# A nanobody against a plant alpha-SNAP

Our target is the alpha-soluble NSF attachment protein, or alpha-SNAP, of a flowering plant. Proteins of this family help NSF take SNARE complexes apart after membrane fusion. The site we are looking at consists of helical surfaces and an adjoining loop that carries a tryptophan.

Here is the target sequence, which may be only part of the protein: MGDHLARAEDFESKAVKKLSGWGLFGSKFEDAADLFDKAANSFKLSKSWDRAGAVYVKLANCHLKVIQL

And here is the starting nanobody: QVQLVESGGGLVQAGGSLRLSCAVSGRGFNDYHMGWFRQAPGKEREFVAGIAPITGSTYVADSAKGRFTISRDNAKNSVYLQMDSLKPEDTALYYCAAVLVVLLGNPLDPRSWQYWGQGTQVTVSS

Backbone model:
């Protein structure tokens, strides 16, 4: 239970770090999407439903970028 | 949901320095690319500098390289633009801008940015 929140926050931070570059290429969004998915699952396991929901919106935006690029 | 308030503008002599501040309210400061734009009368809004969350990676316009430094302070939810060696052509209204990392398009395009402050005037006299 306690490890799930810490893992979720770690996955989310890593996803945002992947997106910190200024270039627009699909692989960074694909990598970030994988990390956001893991973060959302870990937030759900910690019962942090609002945070899981917010991460799913970020994940959706990453998928849109991949489609566009 | 994010509000941006610039401060630190003013009148300064050519060759002088000025530091602009942008206070960011709202949640998720570390999810945003932050940037500075400027607009001189009769000109289009132009990108000056940007800074990424977490890594602090910066991207600076050619006109500002070597003179302007962007930084962020996550504890104060603030972004700064240190402007050195100011020239009269730097006279403009300076805007702070923000965009979620997942939404960033071309950073030079003002339409790629979600949130804007009201701007702070910088006037450089000769």
């Amino acid at each position: 239970m306690g490890d799930h929140l810490a893992r979720a926050e770690d996955f989310e931070s890593k996803a945002v770090k992947k997106l910190s570059g200024w270039g627009l290429f699909g692989s960074k969004f694909e990598d970030a999407a994988d990390l956001f998915d893991k973060a959302a699952n870990s937030f759900k396991l910690s019962k942090s439903w609002d945070r899981a929901g917010a991460v799913y919106v970020k994940l959706a935006n990453c998928h849109l970028k991949v489609i566009q690029l | 949901q994010v509000q941006l308030v610039e401060s630190g503008g003013g009148l300064v002599q050519a060759g002088g320095s000025l530091r602009l501040s942008c206070a960011v309210s709202g949640r998720g400061f570390n999810d945003y690319h932050m940037g500075w734009f400027r607009q001189a009368p009769g000109k289009e809004r132009e990108f000056v500098a940007g800074i990424a969350p977490i890594t602090g990676s910066t991207y600076v316009a050619d006109s500002a390289k070597g003179r302007f430094t962007i930084s962020r302070d996550n504890a104060k939810n603030s972004v700064y633009l240190q402007m050195d060696s100011l020239k009269p052509e730097d006279t403009a209204l300076y805007y702070c801008a923000a965009v979620l990392v997942v939404l960033l398009g071309n950073p030079l395009d003002p339409r790629s940015w979600q949130y804007w402050g009201q701007g702070t005037q910088v006037t450089v006299s000769s």

Residues are numbered sequentially along each chain, without an antibody numbering scheme. Every structure and every effect on binding we discuss is computed, and none is measured.

At the start, the binder's CDR2 lies along target Ser13, Val16, Lys17 and Ser20. CDR3 covers target Leu19, Phe36, Lys58 and Asn61 and reaches Lys65, while CDR1 makes a salt bridge to Lys58. All three loops meet the target's Trp22. A script chooses the edits, and each variant is built from and compared with the best design so far, which we call the incumbent.

## CDR3 beside the target loop

We begin with N106D. The binder's Asn106 only grazes target Leu24. The edit is computed to be about neutral, so the starting design remains the incumbent. Aspartate makes the same glancing contact, which suggests that this position is peripheral enough to take a charge without gain or penalty.

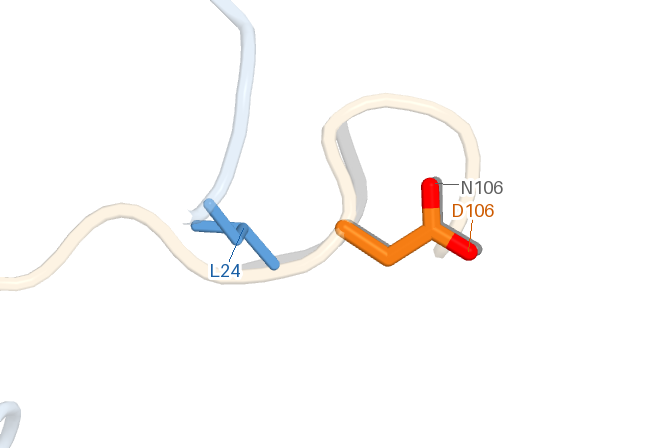
N106D is shown near target Leu24, with the old side chain in gray, the new one in orange and the target's residues in blue. In every panel, a dashed line is a polar contact in that particular model; a bond that most other predictions lack is treated as absent in the text.

Next comes L103H/W113Y. In the binder, Leu103 rests against target Asn61, and Trp113 against target Trp22. This variant is predicted to bind much more weakly, and we drop it. It cannot be placed on the target with confidence, so there are no new contacts to read. A more polar side chain at 103 or a smaller ring at 113 could weaken the packing, but we cannot separate the two.

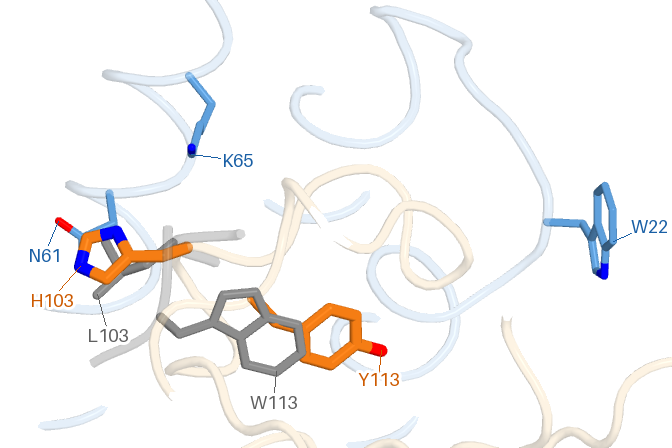
L103H/W113Y is shown with target Trp22, Asn61 and Lys65.

## CDR1 and CDR2 along the site

Now take H33F/S57K. The binder's His33 hydrogen-bonds to the backbone of target Leu19 and lies against Ser20 and Trp22. Binder Ser57 uses its own backbone to hydrogen-bond to Trp22. The variant is far superior by the score and becomes the incumbent.

Phe33 gives up the hydrogen bond and covers target Ser20, Gly21 and Trp22, while Lys57 keeps the backbone bond. Nearby, binder Pro53 gains packing and a backbone hydrogen bond with Ser20, Thr55 shifts its bond to Ser20's backbone, and Ile54 leaves Ser13. A nonpolar ring may sit better against this loop and let CDR2 settle, although the credit belongs to the pair of edits.

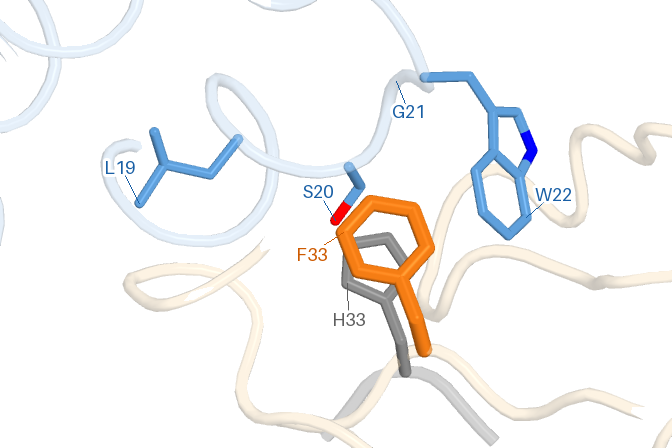
H33F is shown with target Leu19, Ser20, Gly21 and Trp22.

With I54T we change a binder isoleucine that leans on target Val16 and Lys17. The edit is computed to be strongly unfavorable and is set aside. No dependable bound structure emerges. Valine and the hydrocarbon stem of lysine offer a greasy surface, and the shorter, polar threonine probably matches it less well.

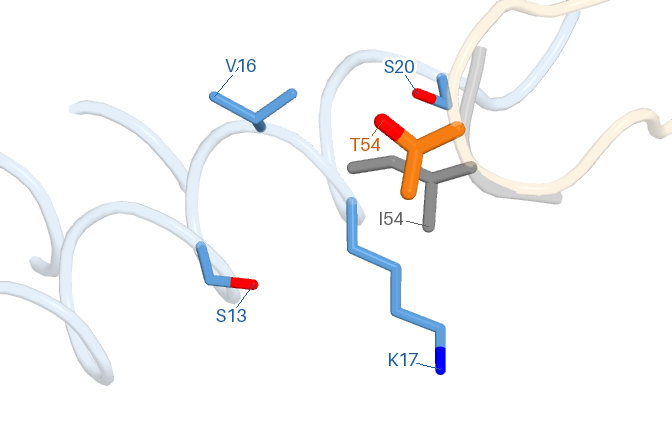
I54T is shown with target Ser13, Val16, Lys17 and Ser20.

D31N alters the binder's Asp31, the salt-bridge partner of target Lys58. The variant is predicted to bind far more weakly, so Asp31 stays. The placement of the nanobody becomes uncertain. Because asparagine keeps nearly the same shape, the missing negative charge is the likeliest cause.

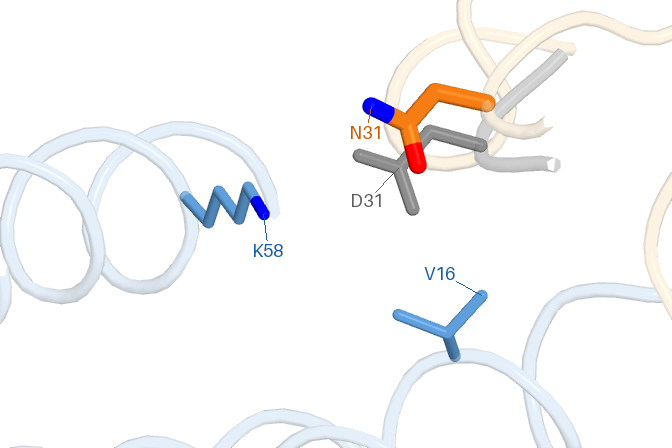
D31N is shown with target Val16 and Lys58.

## CDR3 near Lys65 and Lys58

G105Q puts a side chain on the binder's Gly105, which just brushes target Leu24 and Lys65. By the score it is greatly inferior, and the incumbent stands. We get no reliable model of the complex. Glutamine may be awkward to fit in this part of the loop, but such light contacts do not explain the size of the loss.

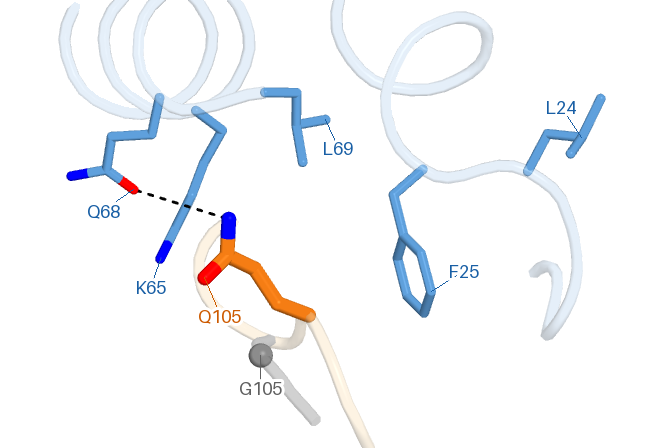
G105Q is shown with target Leu24, Phe25, Lys65, Gln68 and Leu69.

Then we have L100M, at a binder leucine with no consistent contact with the target. This variant is predicted to bind more tightly and takes over as the incumbent, which now carries H33F/S57K/L100M. Met100 lies against target Lys58. Methionine is unbranched and flexible, so it plausibly reaches the lysine's hydrocarbon stem where leucine does not, while Asp31 still pairs with the charged tip.

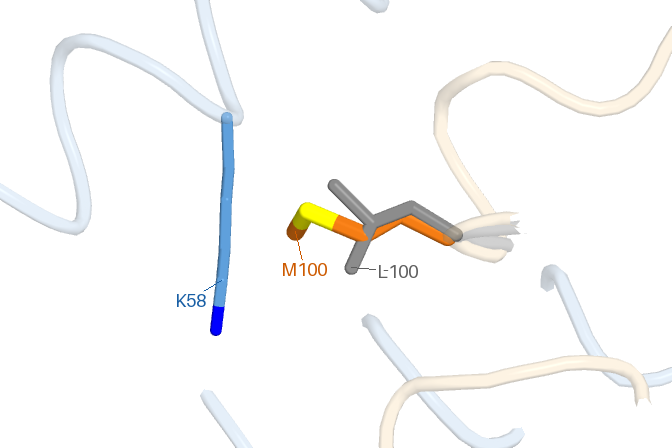
L100M is shown with target Lys58.

## Around Val16

D31V returns to the binder aspartate that pairs with target Lys58. The edit is computed to be highly unfavorable, and we leave it behind. Val31 touches target Val16 and makes no salt bridge. Elsewhere, binder Thr55 gains contact with target Lys17, and the backbone of binder Leu103 bonds to target Lys65. These additions apparently cannot replace the charge pair, in line with what we saw for asparagine.

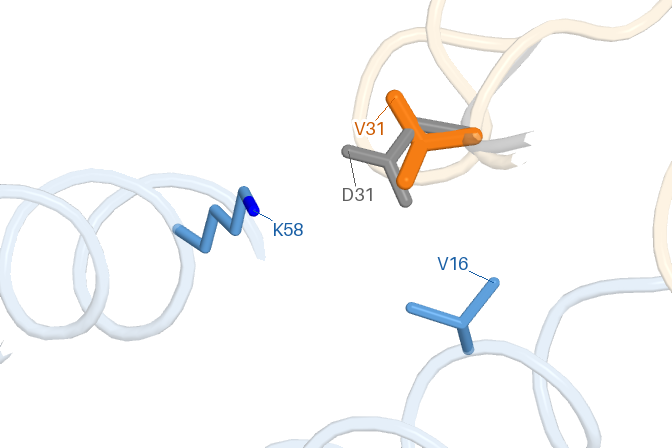
D31V is shown with target Val16 and Lys58.

I54G removes the binder side chain that covers target Val16 and Lys17. The result is inferior by the score, so Ile54 is retained. Gly54 only skims target Ser20, and binder Pro53 loses its packing against that serine. Both replacements at 54 reduce nonpolar surface, which may account for both losses. The contacts do not tell us why glycine costs less than threonine.

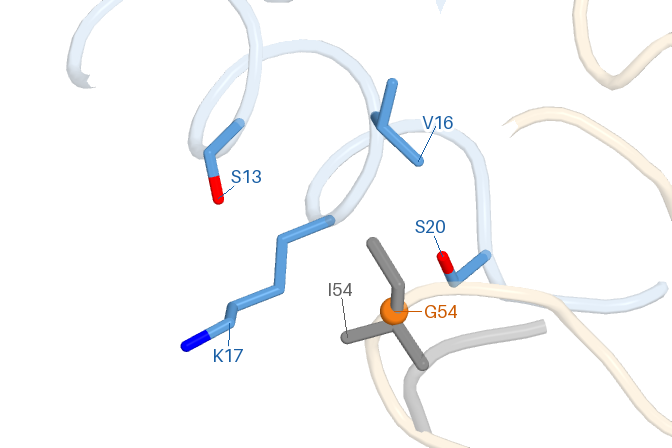
I54G is shown with target Ser13, Val16, Lys17 and Ser20.

## Around Leu24 and Trp22

Consider L104S/G105P. The binder's Leu104 nestles against target Trp22 and Leu24, and its backbone hydrogen-bonds to Lys65. Gly105 lightly touches Leu24 and Lys65. The variant is predicted to bind much more weakly and is discarded.

Ser104 now meets target Phe29 in place of leucine's partners, and Pro105 grazes Trp22. Binder Thr55 also loses its bond to target Ser20, and Leu103 its contact with Asn61. The disturbance thus spreads across the interface. It could come from the lost hydrophobic side chain, from proline constraining the backbone, or from both.

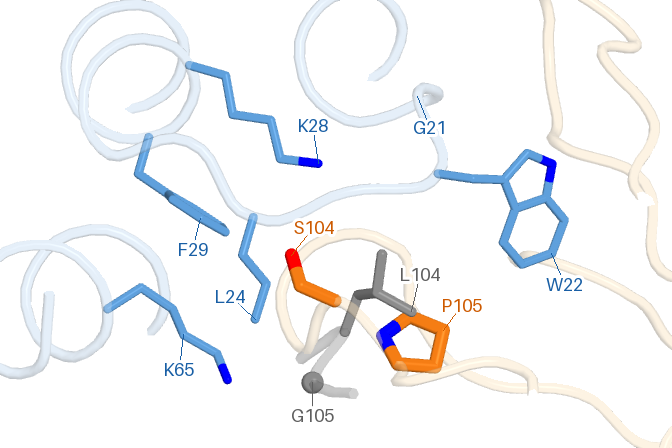
L104S/G105P is shown with target Gly21, Trp22, Leu24, Lys28, Phe29 and Lys65.

N30G/G105D changes two lightly engaged binder residues, Asn30 near target Val16 and Gly105 near Leu24 and Lys65. The score is essentially level, and we keep the incumbent. Both new residues make the same faint contacts as before, and Asp105 forms no salt bridge with Lys65. So glycine is not indispensable at 105, at least alongside N30G, and the glutamine result cannot mean that every side chain is excluded.

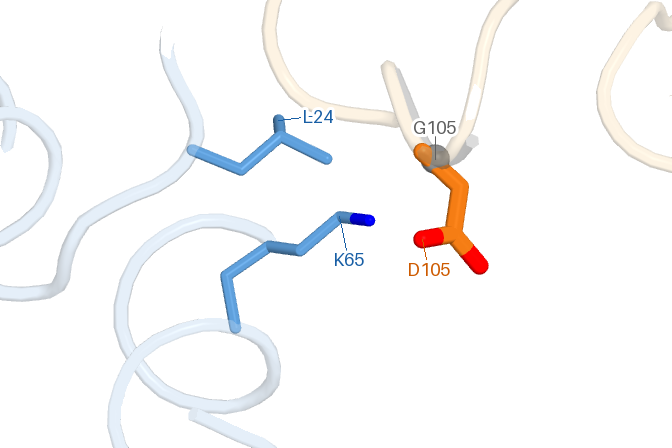
G105D is shown with target Leu24 and Lys65.

In T55H/L104W, both side chains grow. The binder's Thr55 touches target Ser20 and hydrogen-bonds to its backbone, while Leu104 contacts Trp22 and Leu24 and bonds to Lys65. The pair is computed to be very unfavorable and goes no further. The binding mode is left unresolved. Either ring might crowd the target loop, and we cannot say which matters more.

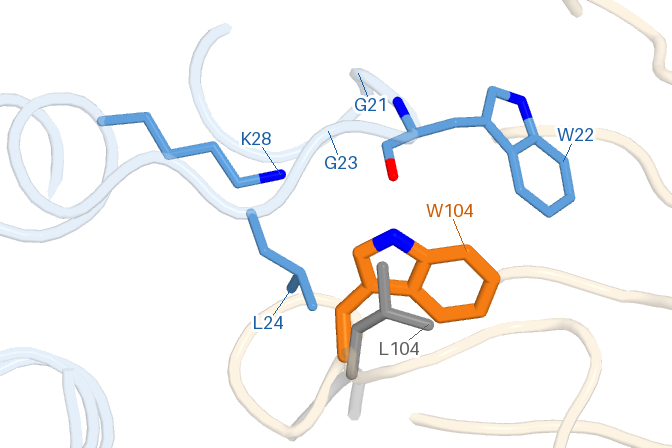
L104W is shown with target Gly21, Trp22, Gly23, Leu24 and Lys28.

## Ser20 and the neighboring hydrophobic surface

F33H/K57S restores two starting residues while keeping Met100. In the incumbent, Phe33 covers target Ser20, Gly21 and Trp22, and the backbone of Lys57 bonds to Trp22. The variant is predicted to bind more weakly, so Phe33 and Lys57 remain.

His33 hydrogen-bonds to the backbone of target Ser20 and still touches Ser20 and Trp22, but no longer Gly21. Ser57 keeps the backbone bond. Binder Pro53 and Thr55 lose the Ser20 interactions they had gained, and CDR2 picks up contacts with target Ser13, Val16 and Lys17. This supports the idea that the Phe33 and Lys57 pair seats CDR2 on Ser20, though it again leaves their shares unknown.

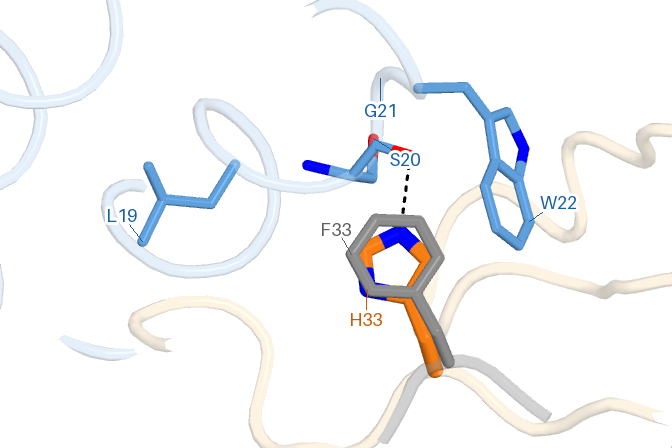
F33H is shown with target Leu19, Ser20, Gly21 and Trp22.

F33L/V102I keeps both positions hydrophobic. The binder's Phe33 lies over target Ser20, Gly21 and Trp22, and Val102 sits among target Leu19, Phe36, Lys58 and Asn61. This variant is far inferior by the score and is not kept. It yields no trustworthy arrangement of the two proteins. Leucine lacks the flat ring, and isoleucine adds a carbon in a well-surrounded spot, so either could spoil the fit.

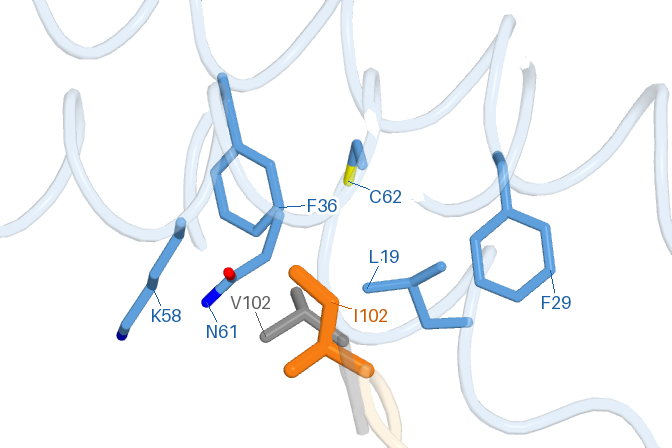
V102I is shown with target Leu19, Phe29, Phe36, Lys58, Asn61 and Cys62.

L104E changes only the binder leucine that contacts target Trp22 and Leu24 and bonds through its backbone to Lys65. Binding is predicted to be far weaker, and Leu104 stays. The variant cannot be positioned with any certainty. Although target lysines are close by, a carboxylate probably suits the nonpolar surface of Trp22 and Leu24 poorly. This agrees with the paired edits at 104 and shows that changing this position alone can be costly.

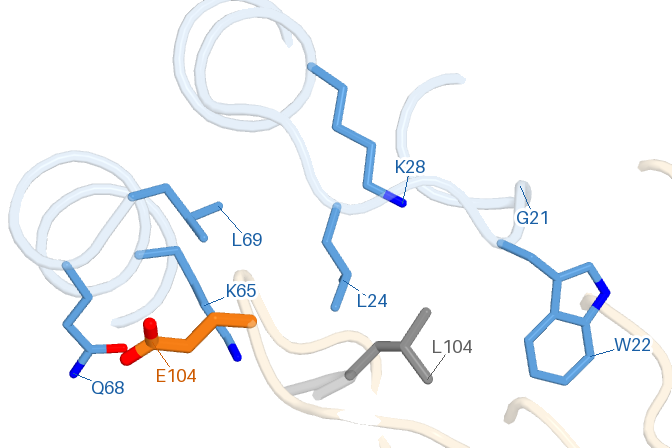
L104E, laid onto the earlier design's pose, is shown with target Gly21, Trp22, Leu24, Lys28, Lys65, Gln68 and Leu69.

## The Trp22 and Lys58 sides of the site

I51W enlarges the binder's Ile51, which has only marginal contact with target Trp22. The edit is computed to be unfavorable, and the incumbent holds. Trp51 is just as marginal. Binder Ala52 gains contact with Trp22, but Leu104 loses its contact with target Leu24. The extra bulk seems to shift its surroundings without adding useful surface of its own.

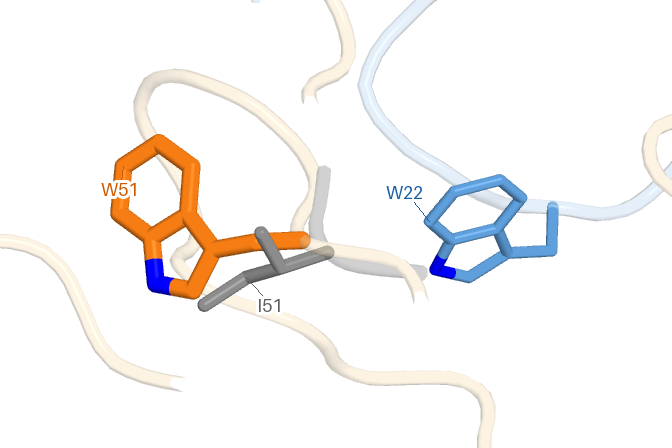
I51W is shown with target Trp22.

D31Y puts an aromatic ring in place of the binder aspartate that bridges to target Lys58. The variant is inferior by the score and is not adopted. Tyr31 hydrogen-bonds to target Glu12 and lies against Glu12, Val16 and Lys58, but the salt bridge is gone and binder Met100 loses its contact with Lys58. The new contacts may explain why tyrosine costs less than asparagine or valine. Every one of these replacements removes the charge, and none matches aspartate.

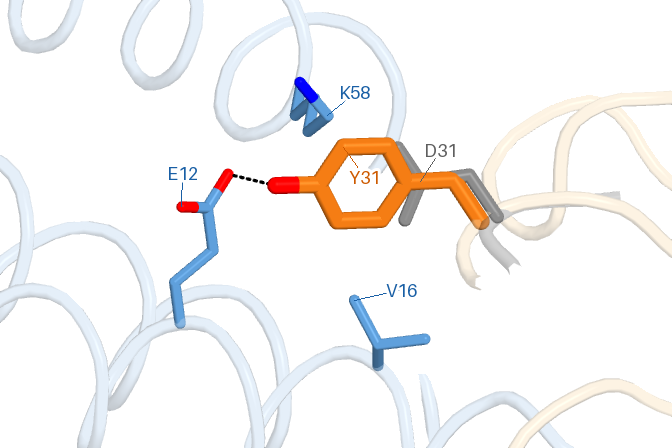
D31Y is shown with target Glu12, Val16 and Lys58.

## The whole interface

The best design overall carries H33F/S57K/L100M. It is predicted to bind much more tightly than the starting nanobody, and its interface is modelled with confidence.

Its sequence is: QVQLVESGGGLVQAGGSLRLSCAVSGRGFNDYFMGWFRQAPGKEREFVAGIAPITGKTYVADSAKGRFTISRDNAKNSVYLQMDSLKPEDTALYYCAAVMVVLLGNPLDPRSWQYWGQGTQVTVSS

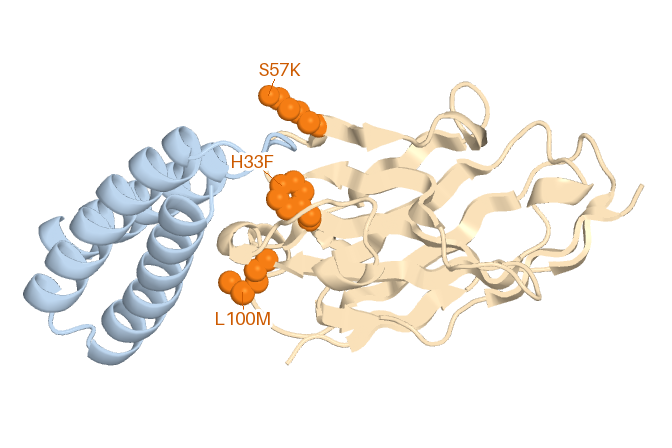
The final complex is shown with the target in pale blue, the binder in pale orange and the side chains that differ from the start as orange spheres.

So what does this target want from a binder? At its Lys58, the predictions favor a negative charge from Asp31 together with the flexible nonpolar side chain of Met100. At its loop from Ser20 to Trp22, they favor the ring of Phe33 in combination with Lys57, with Pro53 and Thr55 hydrogen-bonding to Ser20. Binder Tyr59, Pro107 and Trp113 complete the modelled surroundings of Trp22.

The predictions also favor medium-sized hydrophobic side chains, with Ile54 on target Val16 and Lys17, and Leu104 on Trp22 and Leu24. Val101, Val102 and Leu103 cover the patch around target Leu19, Phe36 and Asn61, although none of them is tested alone.

The changes to avoid, according to these predictions, are removing the charge at binder position 31, shrinking 54 or making it polar, placing an acid at 104, and introducing tryptophan at 51 or glutamine at 105. Aspartate at 106, or at 105 together with glycine at 30, is tolerated but brings no computed gain.